# Editing a minibinder for a DUF2262 protein

The target is a DUF2262 domain-containing protein from Chitinophaga terrae.

Target sequence: MGLFNFFKKPLRINDEFFGPLRYIEIKGARGYFEGKGLFAPLGYETEYLIEAETSGPAEWQKEFYKNLQLEFDGYIEKIKPLITDELREEDPDIEIGDFKDEFTLVNITIPFSHTPVVRWNMAFTTIHEADHYVTVEFSGDEPVEAVLE

Starting binder: MDRELYDWIQMRLEQEFLLFVERLKAEYRERGLPILPDDPALRRAYRRSVFGAARFIISQYAELGYPREEVREMVSEARDNVYDNGRRLLAED

Modelled complex:
Amino acid sequence: MGLFNFFKKPLRINDEFFGPLRYIEIKGARGYFEGKGLFAPLGYETEYLIEAETSGPAEWQKEFYKNLQLEFDGYIEKIKPLITDELREEDPDIEIGDFKDEFTLVNITIPFSHTPVVRWNMAFTTIHEADHYVTVEFSGDEPVEAVLE
Amino acid sequence: MDRELYDWIQMRLEQEFLLFVERLKAEYRERGLPILPDDPALRRAYRRSVFGAARFIISQYAELGYPREEVREMVSEARDNVYDNGRRLLAED
């Protein structure tokens, strides 16, 4: 166990807003903090990955998460058509009845940059496809792609 | 295919697989249930456990100039290969 185990220990912080976070390094790129927190519109915890430097999440990333929660119903309205079209490639009769009952938000990426075209995503599981995740990529506030993965 | 990137992605996902196995064994031990290594639900559970990391990797390397679809394919292949190579660990103590 020695010295090498000490240097391999992941950085952990307790952020005042995001709670406990673990820092994950990415080769050749900026890393991210991994954590879990309540996603209020859905009433359960979701995982978030916060692209950041080791100093911790920025104030605007806290505002990003707050605003996503406040505007979540609006995001649902935008993403439903893209998700429906993607699901119908396998089953053309699929209809989304109640998004919040039929989809579970499992992950949110929170981007490092605060630009109008920043890329980020949300990922869901769904009753419509047990073996796949539905990921929605965004550019700023606009969904640009839904993919079954 | 960029072999160095693929190998790094696979190594990263192997680390997540080891954590997944540890958590799965603890959960099943607590519930008093045997782990059945051929259960397809375990592969799905692994995919769920690494889904955020996989998506982040795709995004980061796309920003570095790699074609997004190529990174997505590398991640998908590496993820499945990690599971196939490591599945025996599901049955071990």
């Amino acid at each position: 166990m020695g010295l090498f185990n000490f240097f391999k220990k992941p950085l952990r912080i307790n952020d005042e807003f995001f709670g406990p976070l673990r820092y994950i390094e990415i080769k050749g790129a900026r890393g991210y903090f991994e954590g879990k927190g309540l996603f209020a519109p859905l009433g359960y915890e979701t995982e978030y990955l916060i692209e950041a430097e080791t100093s911790g999440p920025a104030e605007w990333q806290k505002e990003f998460y707050k605003n996503l929660q406040l505007e979540f119903d609006g995001y649902i309205e935008k993403i439903k058509p893209l998700i429906t079209d993607e699901l119908r490639e396998e089953d053309p009769d699929i209809e989304i009845g109640d998004f919040k009952d039929e989809f579970t938000l499992v992950n949110i990426t929170i981007p490092f940059s605060h630009t109008p075209v920043v890329r980020w995503n949300m990922a869901f599981t769904t009753i419509h496809e047990a073996d796949h995740y539905v990921t929605v990529e965004f550019s700023g506030d606009e969904p640009v792609e839904a993919v079954l993965e | 295919m960029d072999r160095e990137l693929y190998d790094w992605i696979q190594m990263r996902l192997e680390q997540e697989f080891l954590l997944f196995v540890e958590r799965l064994k603890a959960e099943y031990r607590e519930r008093g249930l045997p782990i059945l290594p051929d259960d397809p639900a375990l592969r799905r559970a692994y995919r769920r456990s690494v889904f955020g990391a996989a998506r982040f990797i795709i995004s980061q390397y796309a920003e570095l100039g790699y074609p997004r679809e190529e990174v997505r394919e590398m991640v998908s292949e590496a993820r499945d290969n990690v599971y196939d190579n490591g599945r025996r660990l599901l049955a071990e103590d």

All structures and binding effects described here are computed rather than measured.

## Variant 1: E16K

E16, in the binder's first helix, only grazes the target's R22. With lysine there, predicted binding is reduced, and the model finds no convincing placement for the binder. A positive charge beside R22 may be the trouble. The starting design remains the parent sequence.

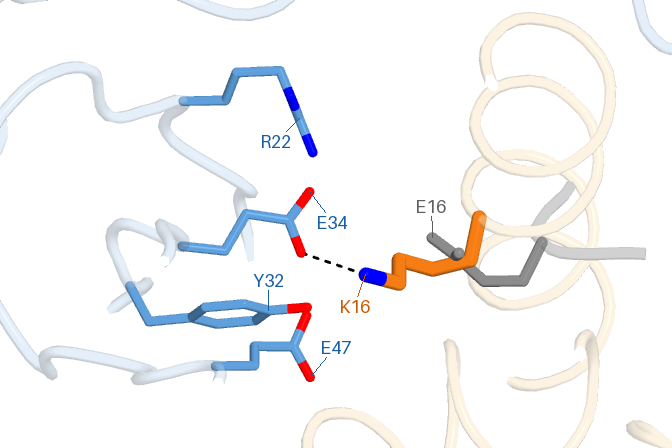
E16K near target R22, E34 and E47, with the old side chain gray, the new one orange and target residues blue. Here and below, any dashes link polar atoms that lie close in one sampled model; the text follows the consensus of the predictions, so the two can differ.

## Variant 2: A53R, F56Y

In helix 2, A53 brushes target Y32 and L49, while F56 rests against target I26, Y32, L49 and E51. Predicted binding is essentially unchanged, so neither change is kept.

R53 forms a salt bridge with target E34, and Y56 hydrogen-bonds to the backbone of target R30. Losses elsewhere, including binder Q60's bond to that backbone, may cancel these gains.

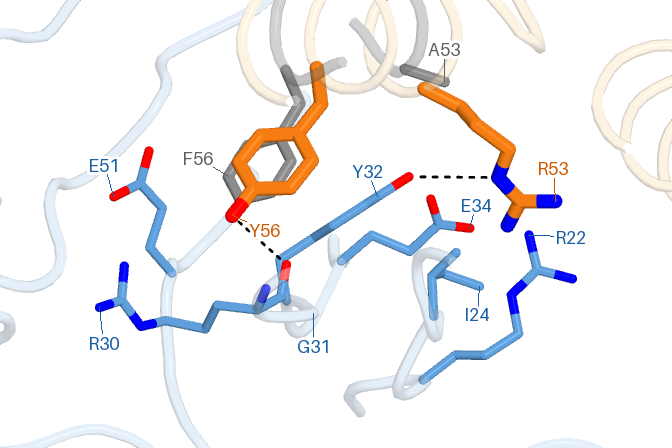
F56Y and A53R with target R22, I24, R30, Y32 and E34.

## Variant 3: R48L, R68K

R48 leans on and hydrogen-bonds to target Y133, and R68, in helix 3, sits near the target's like-charged R119. Predicted affinity holds steady, and the parent sequence stays. L48 still contacts Y133 and bonds to it through its own backbone, suggesting that arginine is dispensable here.

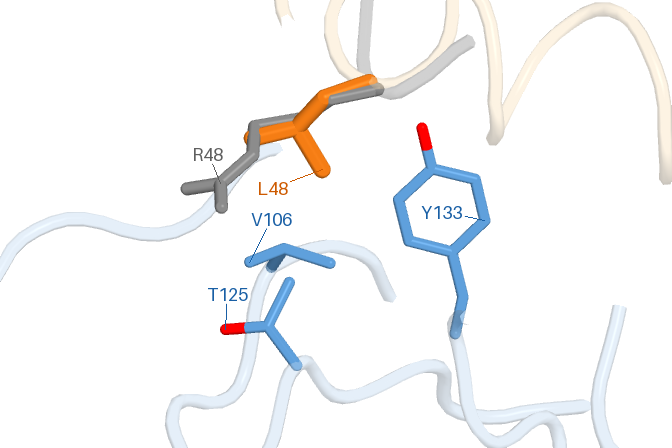
R48L beside target V106, T125 and Y133.

## Variant 4: R44K, R47E, G52E, L64H

R47 has no lasting target contact. The others make light ones: R44 with target D131, G52 with L49 and N107, and L64 with G28 and A29.

The calculation disfavors this set and yields no reliable complex, so it is dropped. Glutamate may not fit where glycine lay against the target, but no single change can be blamed.

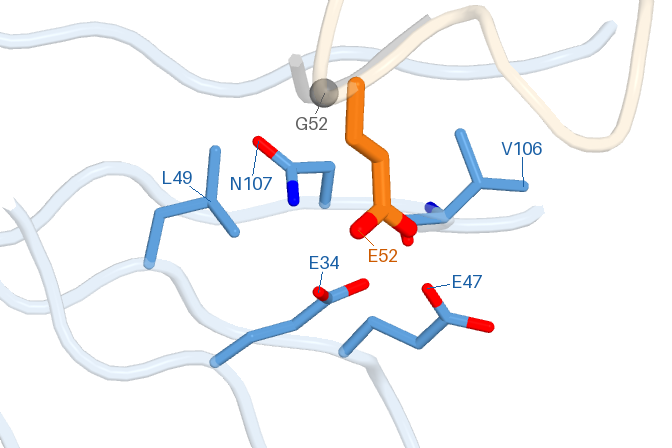
G52E near target E47, L49, V106 and N107.

## Variant 5: R55Y

R55, in helix 2, lies against target T135 and forms salt bridges with E137 and E149. Tyrosine is predicted to boost binding, and this variant becomes the parent sequence.

The binder shifts, and Y55 settles against target T109, W120 and N121. A broad ring on this strand surface seems worth more than the salt bridges, perhaps because exposed charges already interact well with water.

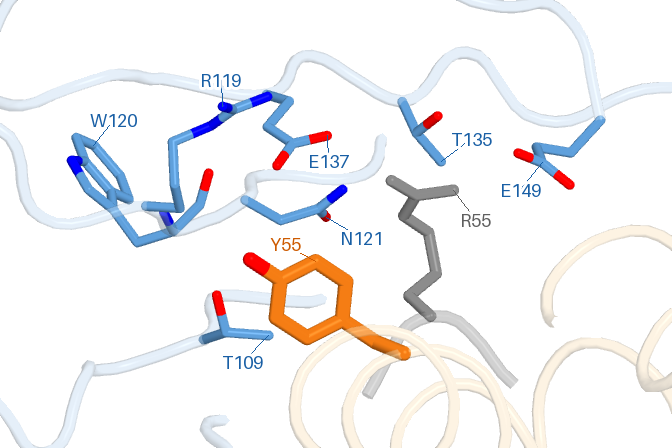
R55Y among target T109, W120, N121, E137 and E149.

## Variant 6: W8Y, R12K, L19F, F56Y

In helix 1, W8 rests on target I26 and K27, R12 skims I24 and E25, and L19 grazes R22. F56 contacts target Y32, L49, E51 and T109. Predicted affinity rises sharply, and all four changes are carried forward.

The binder shifts again. Y8, K12 and Y56 hydrogen-bond to the target backbone at K27, E25 and R30 respectively, while F19 lies against target R22. Gripping this loop's backbone plausibly helps, though the credit belongs to the set.

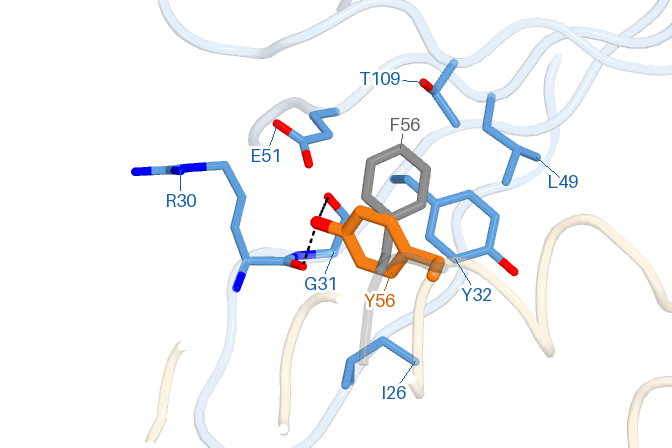
F56Y with target I26, R30, Y32 and E51.

## Variant 7: E14Y, F17M

E14 touches L3 near the target's N-terminus, while F17 has no stable contact. Predicted binding is reduced, and the pair is discarded. Y14 contacts target F6 instead, and binder Y55 loses target T135. The bulkier residue at 14 may disturb the fit, though M17 could also contribute.

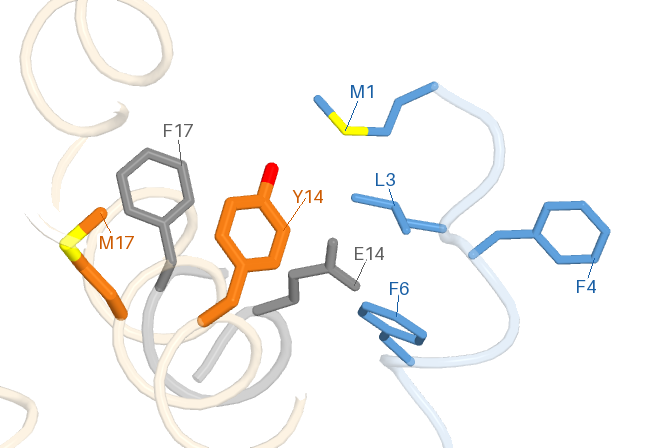
E14Y and F17M near target L3, F4 and F6.

## Variant 8: A53S, V82L

A53 lightly touches target Y32 and L49, and V82, in helix 3, has no consistent partner on the target. Predicted affinity falls steeply, so the parent sequence stands. S53 gains a hydrogen bond to Y32 and L82 still makes no steady contact, which leaves the drop unexplained.

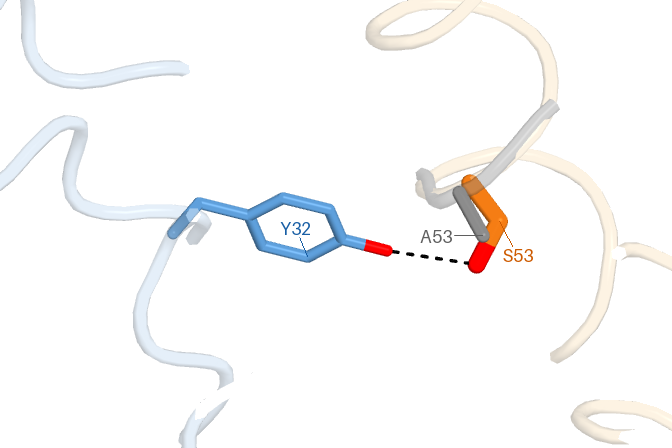
A53S beside target Y32.

## Variant 9: L18I, F19T

L18 nestles against target F4 and F7, and F19 against target R22. The pair is strongly disfavored by the calculation and left behind.

I18 retains only F4, and T19 hardly reaches R22. Lost packing is a likely cause, and both new residues are beta-branched, which suits a helix less well.

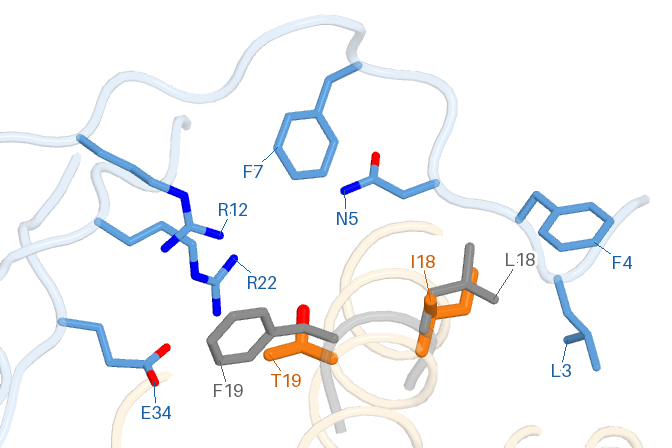
L18I and F19T with target F4, F7 and R22.

## Variant 10: E16D

E16 now forms a salt bridge with target R22, despite the target's like-charged E34 nearby. Aspartate is predicted to diminish binding greatly and is not adopted. D16 keeps the charge but makes no lasting contact, so glutamate's extra reach probably matters.

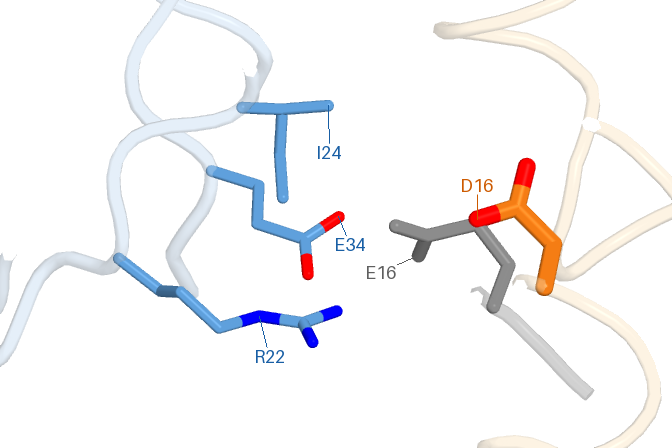
E16D near target R22, I24 and E34.

## Variant 11: Y8N

Y8 lies along target K27 and hydrogen-bonds to its backbone. With asparagine, predicted binding is severely reduced and no dependable binding position emerges, so tyrosine stays. Asparagine can form hydrogen bonds too, but probably lacks the length and surface needed here.

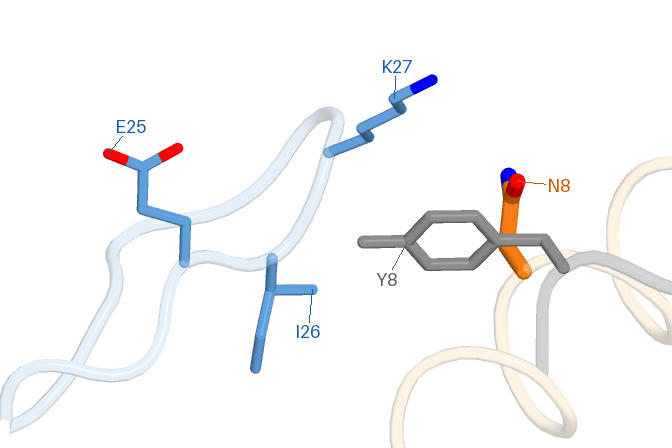
Y8N beside target E25, I26 and K27.

## Variant 12: E14A, R48K, A53R

E14 contacts target L3. R48 only skims target E47, V106 and Y133, as A53 does Y32 and L49. Predicted binding is improved, making this the new parent sequence.

A14 fits against target L3 and F4, and K48 against V106. R53 lies on target I24, hydrogen-bonds to Y32 and pairs with E34, though it approaches the positive R22. These contacts may help, but A53R also appeared in variant 2 without a net gain, so its own share is uncertain.

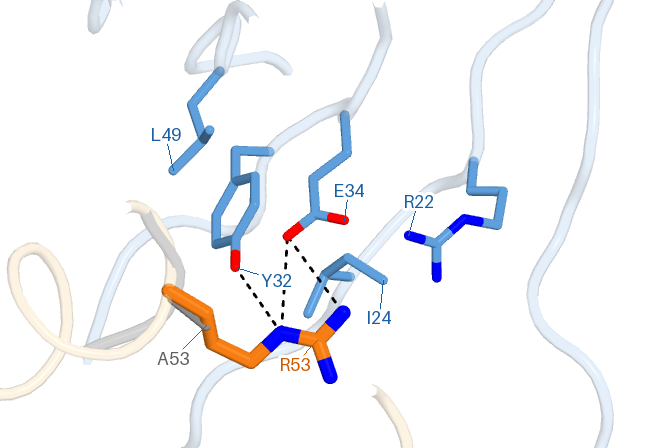
A53R among target R22, I24, Y32 and E34.

## Variant 13: E16K

E16 still pairs with target R22 in the updated parent sequence. On switching to lysine, predicted affinity falls a long way, and the model cannot place the binder with confidence. Trading attraction to R22 for repulsion is the likely reason, and E16 is retained.

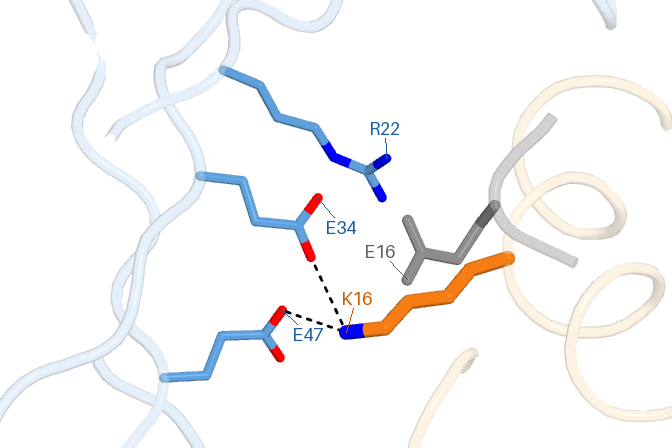
E16K with target R22, E34 and E47.

## Variant 14: F19L, R23E, F51Y, Q60H

F19 rests on target R22, F51 on A123 and Y133, and Q60 on A29, while R23 has no regular partner. The calculation heavily disfavors the combination, and none of it is kept.

L19 contacts target F7 rather than R22, which E23 only brushes. Y51 adds a hydrogen bond to target T135, but binder Y61 loses its bond to the backbone of target K27. The damage cannot be assigned to one change.

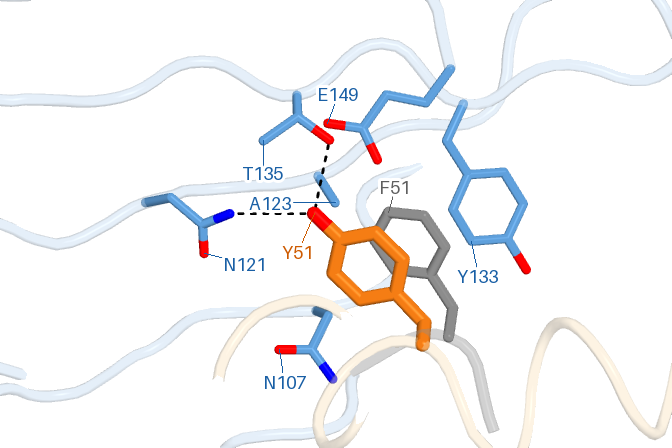
F51Y with target N107, A123, Y133 and T135.

## Variant 15: D84E

D84, in helix 3, makes no sustained contact with the target. Predicted binding is about the same, and the parent sequence is left as it is. E84 finds no partner either, consistent with a mild change outside the interface.

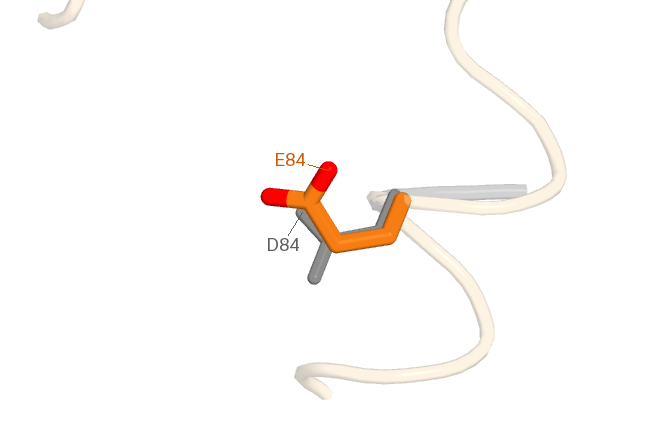
D84E, with no target residue close enough to draw.

## Variant 16: E16K, F51N

E16 pairs with target R22, and F51 sits on target A123 and Y133. Together the changes are predicted to diminish binding substantially, and they are set aside.

The binder adopts a different position, with K16 pairing with target E149 and N51 making no stable contact. Losing both a salt bridge and an aromatic contact probably undermines the earlier arrangement.

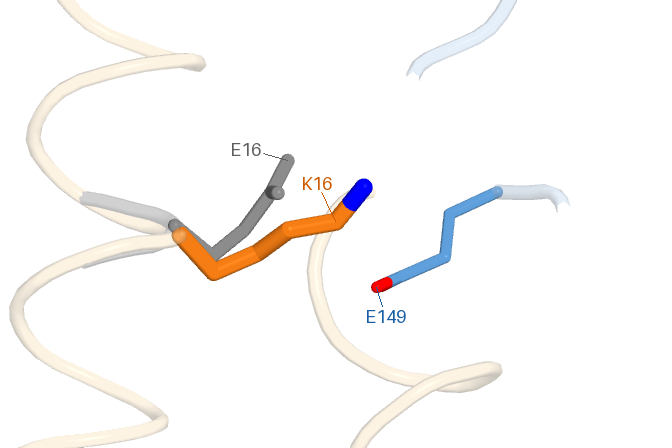
E16K near target E149, with the old binder laid onto the new pose.

## Variant 17: R23E, N85Q

R23, in helix 1, has no steady partner, and N85, in helix 3, grazes target L3 and F4. Predicted affinity rises, and both changes are kept.

E23 forms salt bridges with target R22 and K36, while Q85 touches the target as lightly as N85 did. Matching that positive patch is the likelier explanation, although R23E is never tested alone and was part of the disfavored variant 14.

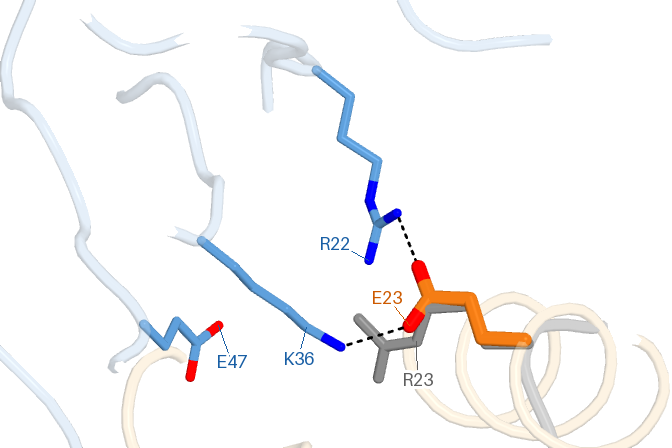
R23E with target R22, K36 and E47.

## The final design

Variant 17 is the best design overall, with predicted binding much improved over the start and a confidently modelled interface. It carries W8Y, R12K, E14A, L19F, R23E, R48K, A53R, R55Y, F56Y and N85Q.

Final binder: MDRELYDYIQMKLAQEFLFFVEELKAEYRERGLPILPDDPALRRAYRKSVFGRAYYIISQYAELGYPREEVREMVSEARDNVYDQGRRLLAED

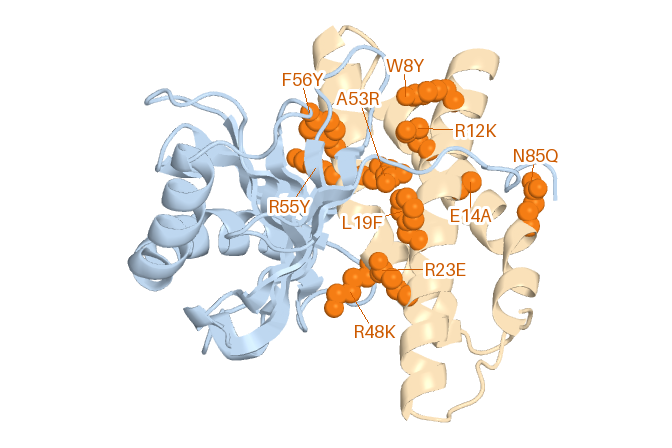
The final complex, with the target pale blue, the binder pale orange and side chains that differ from the start as orange spheres.

## What this target wants

The predictions favor binder side chains that hydrogen-bond to the target backbone from E25 to R30: tyrosines at 8, 56 and 61, and lysine at 12. On the target's strands, they favor aromatic rings, with binder F51 on A123 and Y133, and binder Y55 on N121 and T135. Nonpolar A14, F17 and L18 on the binder meet the target's N-terminal F4.

Charges appear to need both the right sign and enough reach. The favored arrangement has binder glutamates at 16 and 23 pairing with target R22, the latter also with K36, alongside binder F19 against R22 and binder R53 reaching target E34. Evidence from single changes is limited to positions 8, 16, 55 and the tolerant 84.

The calculations argue against lysine or aspartate at 16 and asparagine at 8. More tentatively, since these changes came in groups, they discourage beta-branched residues at 18 and 19, glutamate at 52 and removing the ring at 51.